Antibody Fv variants against a DUF3303 domain-containing protein

Target, a DUF3303 domain-containing protein: MPYLLVNIYFPPHKGQEIGKKTLEVFQKFPEDPSIAKRVLQGAVMRTKNGILSMSVSEIPEGKLEEAIDRTNELLDAFSEIEGVNAEVLTVATLVEAMEMIGLKMPS

Starting Fv, numbered sequentially along its heavy (H:) and light (L:) chains: VH: QVQLQQSGPRLVRPSQTLSLTCAISGDSITNGNNLWSWIRQSPSRGLEWLGRTFVFTKPRNKYAVSVESRITVNPDTSRNQFTLQLNSVTPEDTALYYCARHNMLHTRGYDRDYWGQGTLVTVSS VL: QSALTQPASVSGSPGQSITISCTGTSSDVRLLKNVHWYQQHPDKAPKVLLYEVNKRASGVSSRFSGSKSGNTASLTISGLQAEDQADYHCQSSDSNFRGVFGGGTKLTVL

Folding the sequences together gives this model.
Amino acid sequence: MPYLLVNIYFPPHKGQEIGKKTLEVFQKFPEDPSIAKRVLQGAVMRTKNGILSMSVSEIPEGKLEEAIDRTNELLDAFSEIEGVNAEVLTVATLVEAMEMIGLKMPS
Amino acid sequence: QVQLQQSGPRLVRPSQTLSLTCAISGDSITNGNNLWSWIRQSPSRGLEWLGRTFVFTKPRNKYAVSVESRITVNPDTSRNQFTLQLNSVTPEDTALYYCARHNMLHTRGYDRDYWGQGTLVTVSS
Amino acid sequence: QSALTQPASVSGSPGQSITISCTGTSSDVRLLKNVHWYQQHPDKAPKVLLYEVNKRASGVSSRFSGSKSGNTASLTISGLQAEDQADYHCQSSDSNFRGVFGGGTKLTVL
């Protein structure tokens, strides 16, 4: 059950365009917890690479490919906006990371 | 630059196990955005997807139904490579075998696929 | 037999447009959702031309285009050139996320 991190970077002057697209995307891609359960949605900060919007979802076991498929469709909606860059990261949970080294998290 | 280098025997006798290795450079097998696949090609069947591993914290494998009782794809994260093991081969398993990396991301600027050089494996007495 | 069907061969003359089809079974709702096209010259590994139906891979000419309607994806090559003579393969994944290749199409440039 990994996390899927989605980072969207955009120029500050594109904020209105990104905001409108985000509303369209939320309507087209409503949350489906059977594929990806939202943990953090659209945390925003200024960075050296422009404005960053960070999102995190927890992915049910066996659903990572389906979640990435859906994320690709979502990011395609933003691809028409000049200056937008996105990255998708698959991140282990602490439980998963501890299991990799032969340790168990306390219950 | 991502490169996939194949190795393994080119002749295998019927009923034995075909074993091929794909060494990866310029990327990590544990990259959470990539599928590491084996594909074969023959004149009679064309390109045939055999299976893949998706390695992150642990291997997540899928195999073609036609071979799933005989195939194993084994990642080796310490050597940054993955192997194909196909048991109980027959002459119908004679083919040109490829390993490949398929990137699951559709974002602009990503190279989608990298393929190994191919290994012609003959199954014959 | 593959779940994706392509014509065995197609031919055309330089400057013409040709279309290669890739048809899937209607019983798998995910088949052809994400179709990719590969070009393969003799003695070479396949090379991706198009991904996700109509997105061109880096360095691929705009003469190559893709479309989808129903259970059929299409690769169109406009302004046919001698170097386009090759084998062309469609690829997708099924409802269980297993890869599926079409049978391949040999394109002959006359």
């Amino acid at each position: 059950m990994p996390y899927l991190l989605v980072n969207i970077y955009f120029p500050p002057h594109k904020g209105q365009e990104i905001g409108k697209k985000t509303l369209e995307v939320f309507q087209k891609f409503p949350e489906d917890p059977s594929i990806a359960k939202r943990v953090l949605q659209g945390a925003v900060m200024r960075t050296k690479n422009g404005i960053l919007s960070m999102s995190v979802s927890e992915i049910p076991e066996g659903k990572l490919e389906e979640a990435i498929d859906r994320t690709n469709e979502l990011l395609d909606a933003f691809s028409e906006i000049e200056g937008v860059n996105a990255e998708v990261l698959t991140v282990a949970t602490l439980v998963e990371a501890m299991e990799m080294i032969g340790l168990k998290m306390p219950s | 630059q991502v490169q996939l280098q194949q190795s393994g025997p080119r002749l295998v006798r019927p009923s034995q196990t075909l074993s091929l290795t794909c060494a990866i450079s310029g990327d990590s097998i544990t990259n959470g955005n990539n599928l590491w696949s084996w594909i074969r090609q023959s004149p009679s069947r064309g390109l045939e997807w055999l299976g893949r591993t998706f390695v992150f914290t642990k291997p997540r494998n899928k195999y073609a139904v036609s071979v799933e009782s005989r195939i194993t794809v084994n990642p080796d994260t310490s050597r940054n490579q993955f192997t194909l093991q196909l048991n109980s081969v027959t002459p119908e398993d004679t083919a040109l075998y490829y390993c490949a990396r398929h990137n699951m991301l559709h974002t602009r600027g990503y190279d989608r696929d990298y393929w190994g050089q191919g290994t012609l494996v003959t199954v014959s007495s | 037999q593959s779940a994706l069907t392509q014509p065995a061969s197609v031919s055309g003359s330089p400057g013409q447009s040709i279309t290669i089809s890739c048809t899937g079974t209607s019983s798998d709702v995910r088949l052809l959702k994400n179709v990719h096209w590969y070009q393969q010259h003799p003695d070479k590994a396949p090379k991706v031309l198009l991904y996700e139906v109509n997105k061109r891979a880096s360095g691929v000419s705009s003469r190559f285009s893709g479309s989808k309607s129903g259970n059929t994806a299409s690769l169109t090559i406009s302004g046919l050139q001698a170097e386009d003579q090759a084998d062309y393969h469609c690829q997708s994944s099924d409802s269980n996320f297993r890869g599926v290749f079409g049978g391949g199409t040999k394109l002959t440039v006359l």

Nothing here is measured; every structure and every effect on binding is a computed prediction.

1. The starting Fv is the template for H:T57L + H:H106R. H:Thr57 rests on target Ala92, Glu96 and Met100, and H:His106 hydrogen-bonds to target Asn72. Predicted binding is essentially unchanged, and the template stays. H:Leu57 keeps the same neighbours, while H:Arg106 bonds to the target's Asn72 backbone and forms a salt bridge with its Asp76. An added charge pair need not bring a net gain.

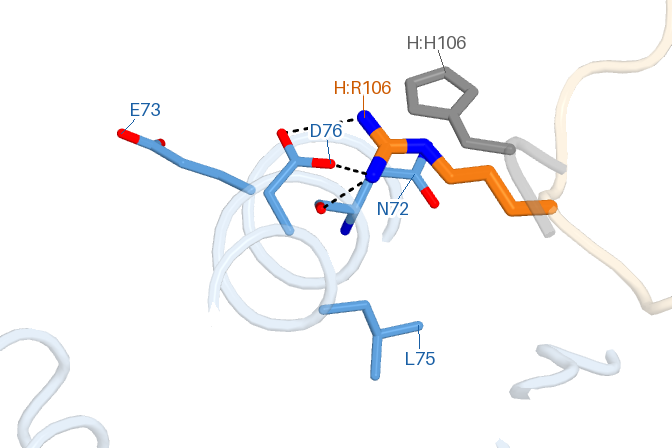
H:H106R with target Asn72, Glu73, Leu75 and Asp76, the old binder overlaid on the new pose (old side chain gray, new orange, target blue). In every panel, a dashed line is a polar contact in that particular model; the description keeps to bonds found in a majority of the models.

2. In H:F56W + L:R30N, the original H:Phe56 lies against target Pro2, Thr90, Val91 and Ala92, and L:Arg30 pairs with target Asp69. Computed binding is weaker. The variant cannot be placed reliably, so excess bulk and a lost salt bridge are only possible causes.

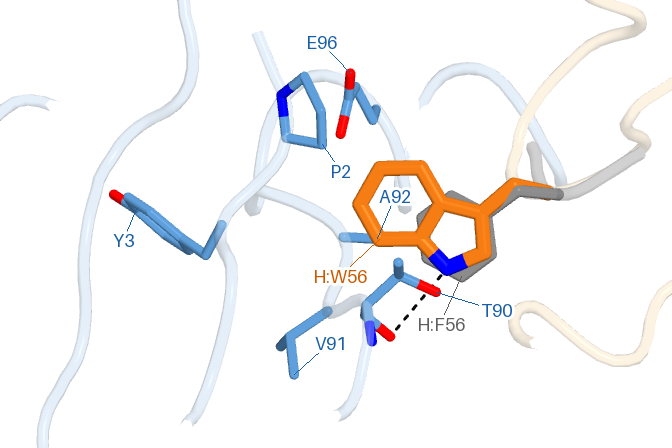
H:F56W with target Pro2, Thr90, Val91 and Ala92.

3. Consider H:R52K, at an arginine that forms a salt bridge with target Glu65. It is predicted to improve binding, and the variant becomes the template. H:Lys52 makes the same bridge, so the contacts do not explain the gain.

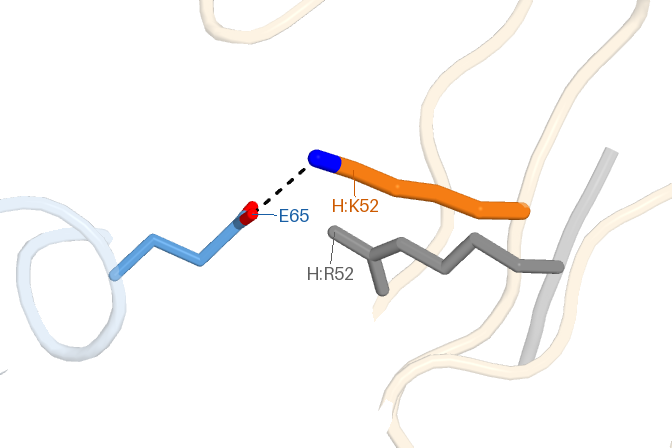
H:R52K with target Glu65.

4. H:N33S + H:L35K changes two peripheral residues: H:Asn33 grazes target Val88 and Thr90, and H:Leu35 grazes target Glu65. In the modelling, the pair appears neutral and is not kept. H:Ser33 brushes target Thr90, H:Lys35 bridges to target Glu65, and H:Leu105 reaches target Ile68. The new bridge may add little because H:Lys52 already serves that glutamate.

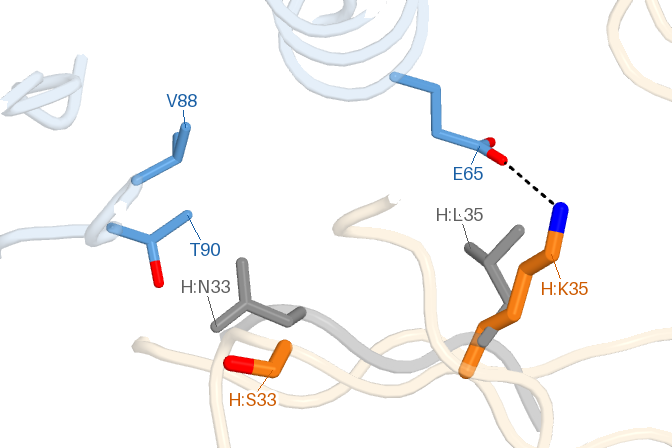
H:N33S + H:L35K with target Glu65, Val88 and Thr90.

5. H:F56D replaces the ring covering target Pro2, Thr90, Val91 and Ala92. Predicted binding is weakened relative to the template. H:Asp56 only skims target Pro2 and Leu64, and H:Gly32 loses its backbone hydrogen bond to target Thr90. A short, charged side chain probably covers this largely nonpolar patch poorly and is costly to remove from water.

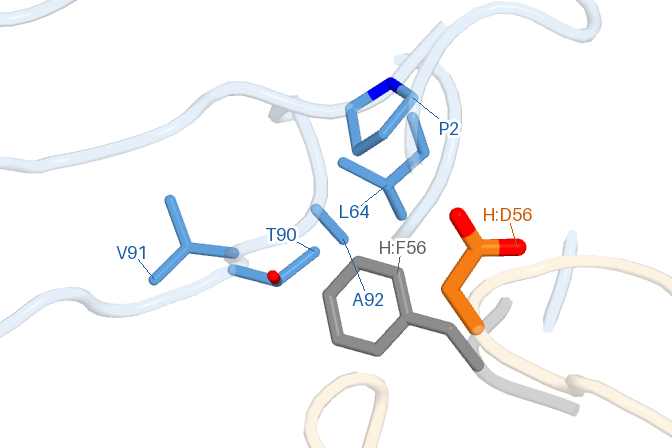
H:F56D with target Pro2, Leu64, Thr90, Val91 and Ala92.

6. H:R60D + L:N34D alters H:Arg60, which pairs with target Glu61, and L:Asn34, which scarcely reaches target Asp69. Computed binding is tighter, and both substitutions enter the template. Yet H:Asp60 sits near the like charge of target Glu65, L:Asp34 has no stable partner, and L:Lys55 loses its bridge to target Asp76. New packing may outweigh these costs: H:Phe54, H:Phe56 and H:His106 now meet target Glu65, Leu64 and Asp76, respectively. Neither substitution can be credited alone.

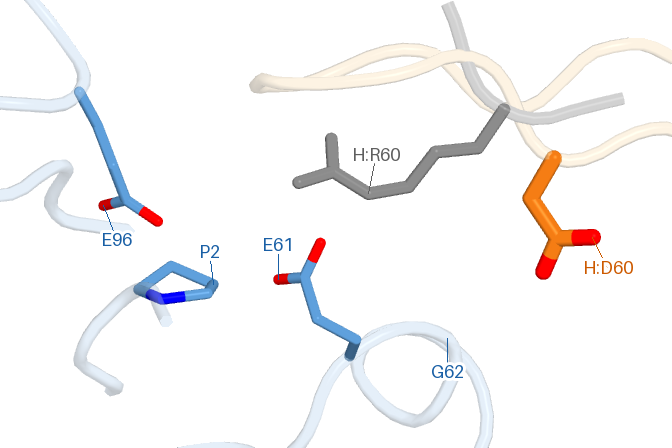
H:R60D with target Pro2, Glu61, Gly62 and Glu96.

7. This step makes H:N33I + H:F54R + H:D60W + L:F97R. H:Asn33 brushes target Ile68, Val88 and Thr90, and H:Asp60 lies near target Glu65. H:Phe54 covers target Leu64 and Glu65, while L:Phe97 spans target Glu65, Glu66 and Asp69. The set is predicted to worsen binding. L:Arg97 bridges to target Glu66 and Asp69, and H:Trp60 meets target Gly62, but H:His106 lets go of target Asp76. That loss, or placing charged H:Arg54 against nonpolar target Leu64, may outweigh the new bridges.

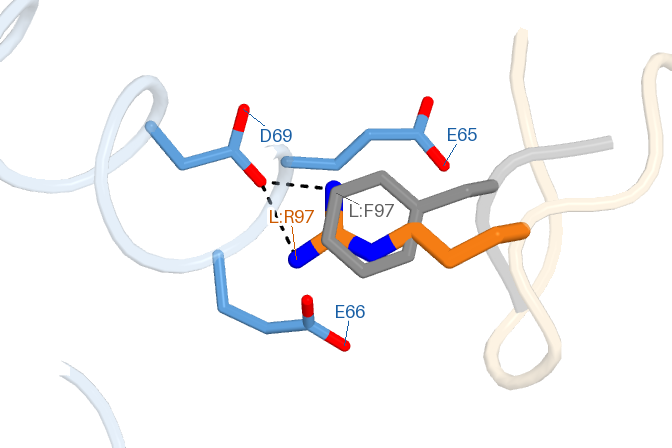
L:F97R with target Glu65, Glu66 and Asp69.

8. H:T57L + H:H106R returns on the current template, where H:Thr57 touches target Glu96 and Met100, and H:His106 hydrogen-bonds to target Asn72 and Asp76. In the modelling, the pair appears to compromise binding. H:Leu57 loses target Met100, and H:Arg106 trades the hydrogen bonds for a bridge to target Asp76. The same pair is neutral in step 1, perhaps because the histidine has less to lose there and the leucine keeps its neighbours.

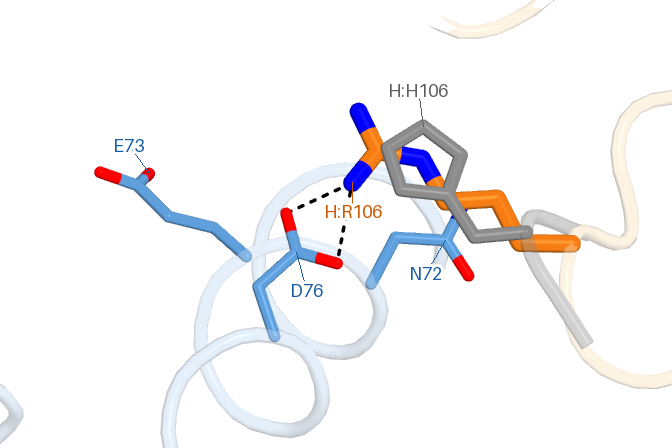
H:H106R with target Asn72, Glu73 and Asp76.

9. Next comes H:F56V + H:H106N + L:R30Y + L:K33G. H:Phe56 covers its nonpolar patch, H:His106 holds target Asn72 and Asp76, and L:Arg30 and L:Lys33 pair with target Asp69 and Glu73, respectively. Predicted binding is greatly weakened. No dependable pose emerges; shrinking a hydrophobic contact while removing positive charges plausibly takes away too much at once.

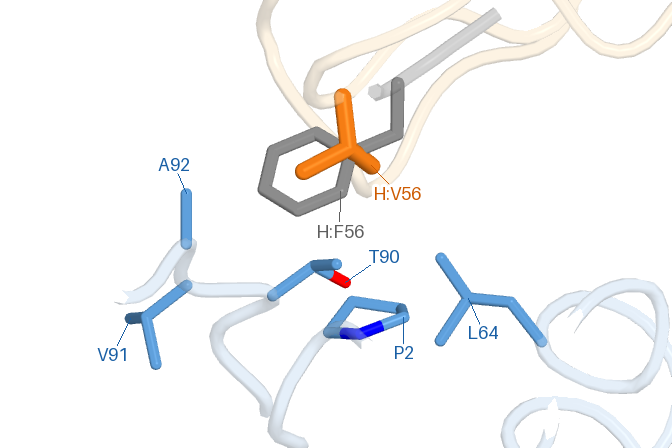
H:F56V with target Pro2, Leu64, Thr90, Val91 and Ala92.

10. H:F56L + H:L105I changes the same ring, along with the leucine resting on target Val88. Computed binding is about the same, so the template stands. H:Leu56 keeps target Thr90, Val91 and Ala92 but gives up Pro2 and Leu64, while H:Ile105 adds target Ile68. Gains elsewhere, including a hydrogen bond from H:Asn33 to the target's Val88 backbone, may offset the reduced coverage.

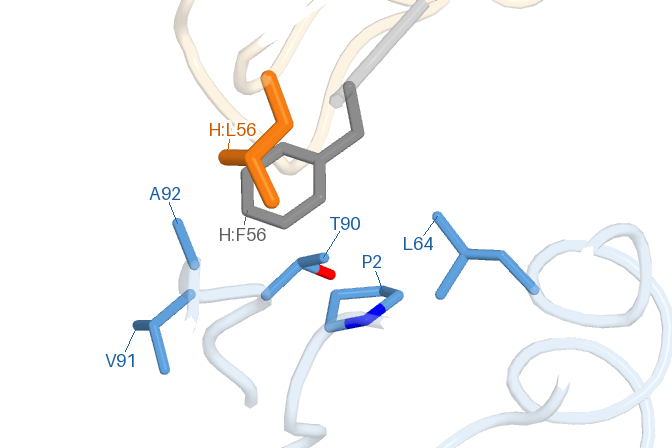
H:F56L with target Pro2, Leu64, Thr90, Val91 and Ala92.

11. Consider H:K52R, which restores arginine opposite target Glu65. It is predicted to worsen binding sharply. The salt bridge survives and others form, but H:Phe54 slips off target Glu65 and H:Phe56 off target Leu64. The direction agrees with step 3, and suggests that the bulkier arginine disturbs neighbouring packing in this template.

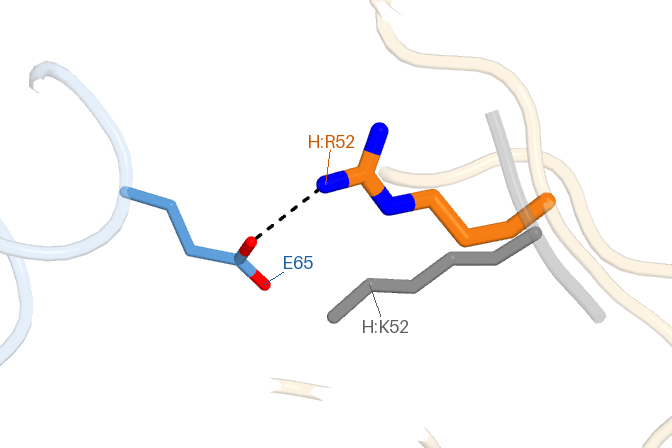
H:K52R with target Glu65.

12. This step makes H:G32D + H:F54E + H:D60G + L:F97P. H:Gly32 lightly touches target Leu64, Ile68 and Thr90, and the other three residues surround target Glu65. In the modelling, the set appears to compromise binding severely. The pose is unresolved, but losing two aromatic rings and placing new carboxylates near an acidic helix are plausible causes.

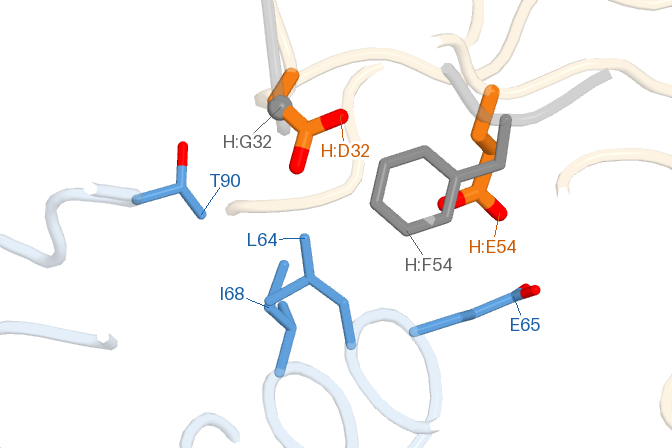
H:G32D + H:F54E overlaid on the earlier design's pose, with target Leu64, Glu65, Ile68 and Thr90.

13. H:N33E + H:K52R + H:F56G + L:F97R alters the loose contact near target Val88, the bridge to target Glu65, and the rings on the nonpolar patch and acidic helix. Predicted binding is far weaker than the template's. No trustworthy structure results. Removing the H:Phe56 side chain is a likely contributor, though H:K52R alone is already costly here.

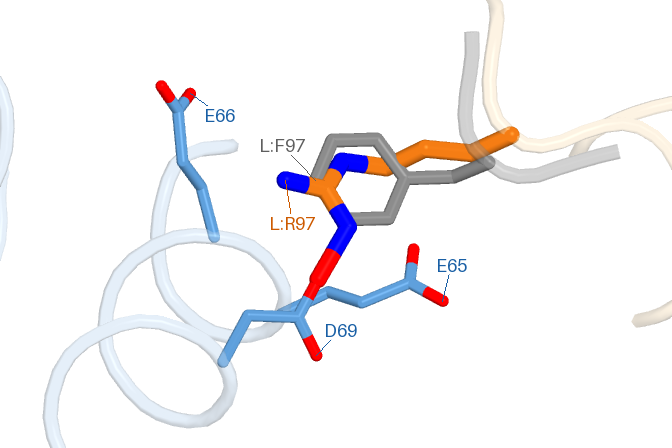
L:F97R with target Glu65, Glu66 and Asp69.

14. In H:G32D + L:R30K + L:L31F + L:F97Y, the original H:Gly32 skims target Thr90, L:Arg30 and L:Phe97 both engage target Asp69, and L:Leu31 has no lasting contact. Computed binding is much weaker. H:Asp32 and L:Tyr97 hydrogen-bond to target Thr90 and Asp69, respectively, but neither L:Lys30 nor L:Phe31 holds the target. H:His106 also loses its hydrogen bonds. The new bonds probably fail to repay these losses.

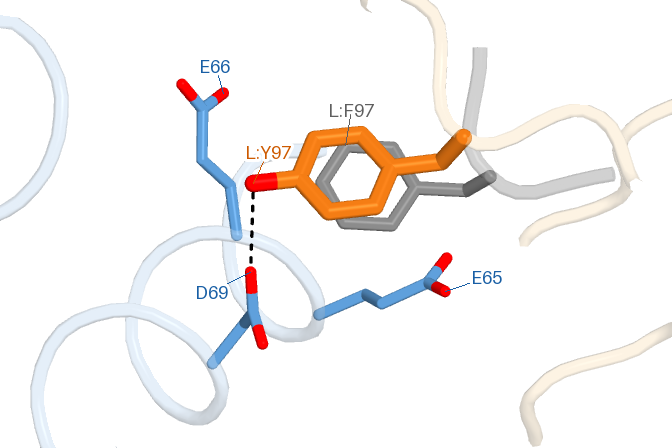
L:F97Y with target Glu65, Glu66 and Asp69.

15. Consider H:K52R + H:F54L + H:L105V + H:T107I. H:Lys52 pairs with target Glu65, H:Phe54 covers target Leu64 and Glu65, H:Leu105 meets target Val88, and H:Thr107 meets target Ala86. The set is predicted to improve binding and is carried forward. H:Arg52 keeps the bridge, H:Leu54 and H:Val105 retain target Leu64 and Val88, and H:Ile107 spans target Leu75 and Ala86. H:Asn33 also bonds to the target's Val88 backbone. Wider nonpolar contact may help, and the smaller H:Leu54 may make room for arginine, but no variant separates these effects.

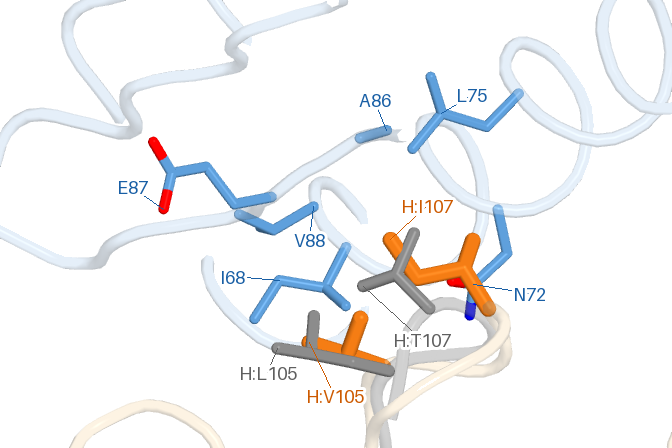
H:T107I + H:L105V with target Ile68, Asn72, Leu75, Ala86, Glu87 and Val88.

The step 15 variant is the best overall, differing from the start by H:F54L + H:R60D + H:L105V + H:T107I + L:N34D. Its predicted binding is far better than the start's, and its interface is modelled with moderate confidence.

Its sequence: VH: QVQLQQSGPRLVRPSQTLSLTCAISGDSITNGNNLWSWIRQSPSRGLEWLGRTLVFTKPDNKYAVSVESRITVNPDTSRNQFTLQLNSVTPEDTALYYCARHNMVHIRGYDRDYWGQGTLVTVSS VL: QSALTQPASVSGSPGQSITISCTGTSSDVRLLKDVHWYQQHPDKAPKVLLYEVNKRASGVSSRFSGSKSGNTASLTISGLQAEDQADYHCQSSDSNFRGVFGGGTKLTVL

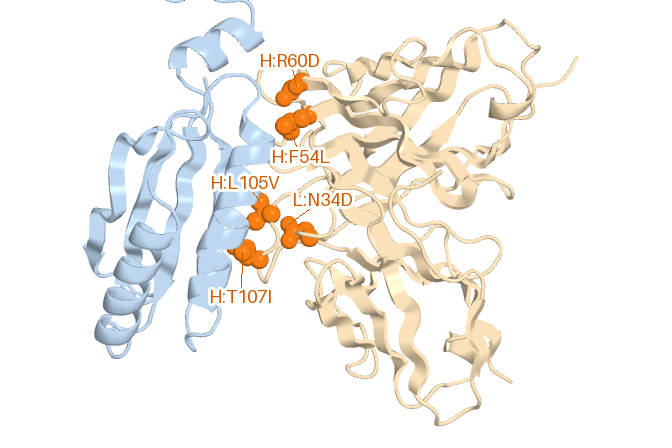
The whole final complex, target pale blue and binder pale orange, with side chains that differ from the start as orange spheres.

For this target, the predictions favor nonpolar packing flanked by positive charges. Position H:56 suits a sizeable hydrophobic side chain over target Pro2, Thr90, Val91 and Ala92: phenylalanine, or leucine in the one combination tried. Aliphatic residues at H:54, H:105 and H:107 together cover target Leu64, Val88, Leu75 and Ala86, while L:Phe97 lies along the acidic helix. H:Asn33 and H:His106 supply hydrogen bonds to the target's Val88 backbone and Asn72. Basic residues at H:52, H:58, L:30, L:33 and L:55 meet target Glu65, Glu61, Asp69, Glu73 and Asp76. At H:52, lysine is preferred in both single comparisons, although arginine appears in the best combination.

The predictions disfavor aspartate at H:56. Less certainly, since these changes come only in groups, they also disfavor tryptophan or small residues there, charge at H:32 or H:54, and replacing L:Arg30 or L:Phe97. Extra salt bridges are no guarantee of better predicted binding, especially when existing packing or hydrogen bonds are lost in exchange.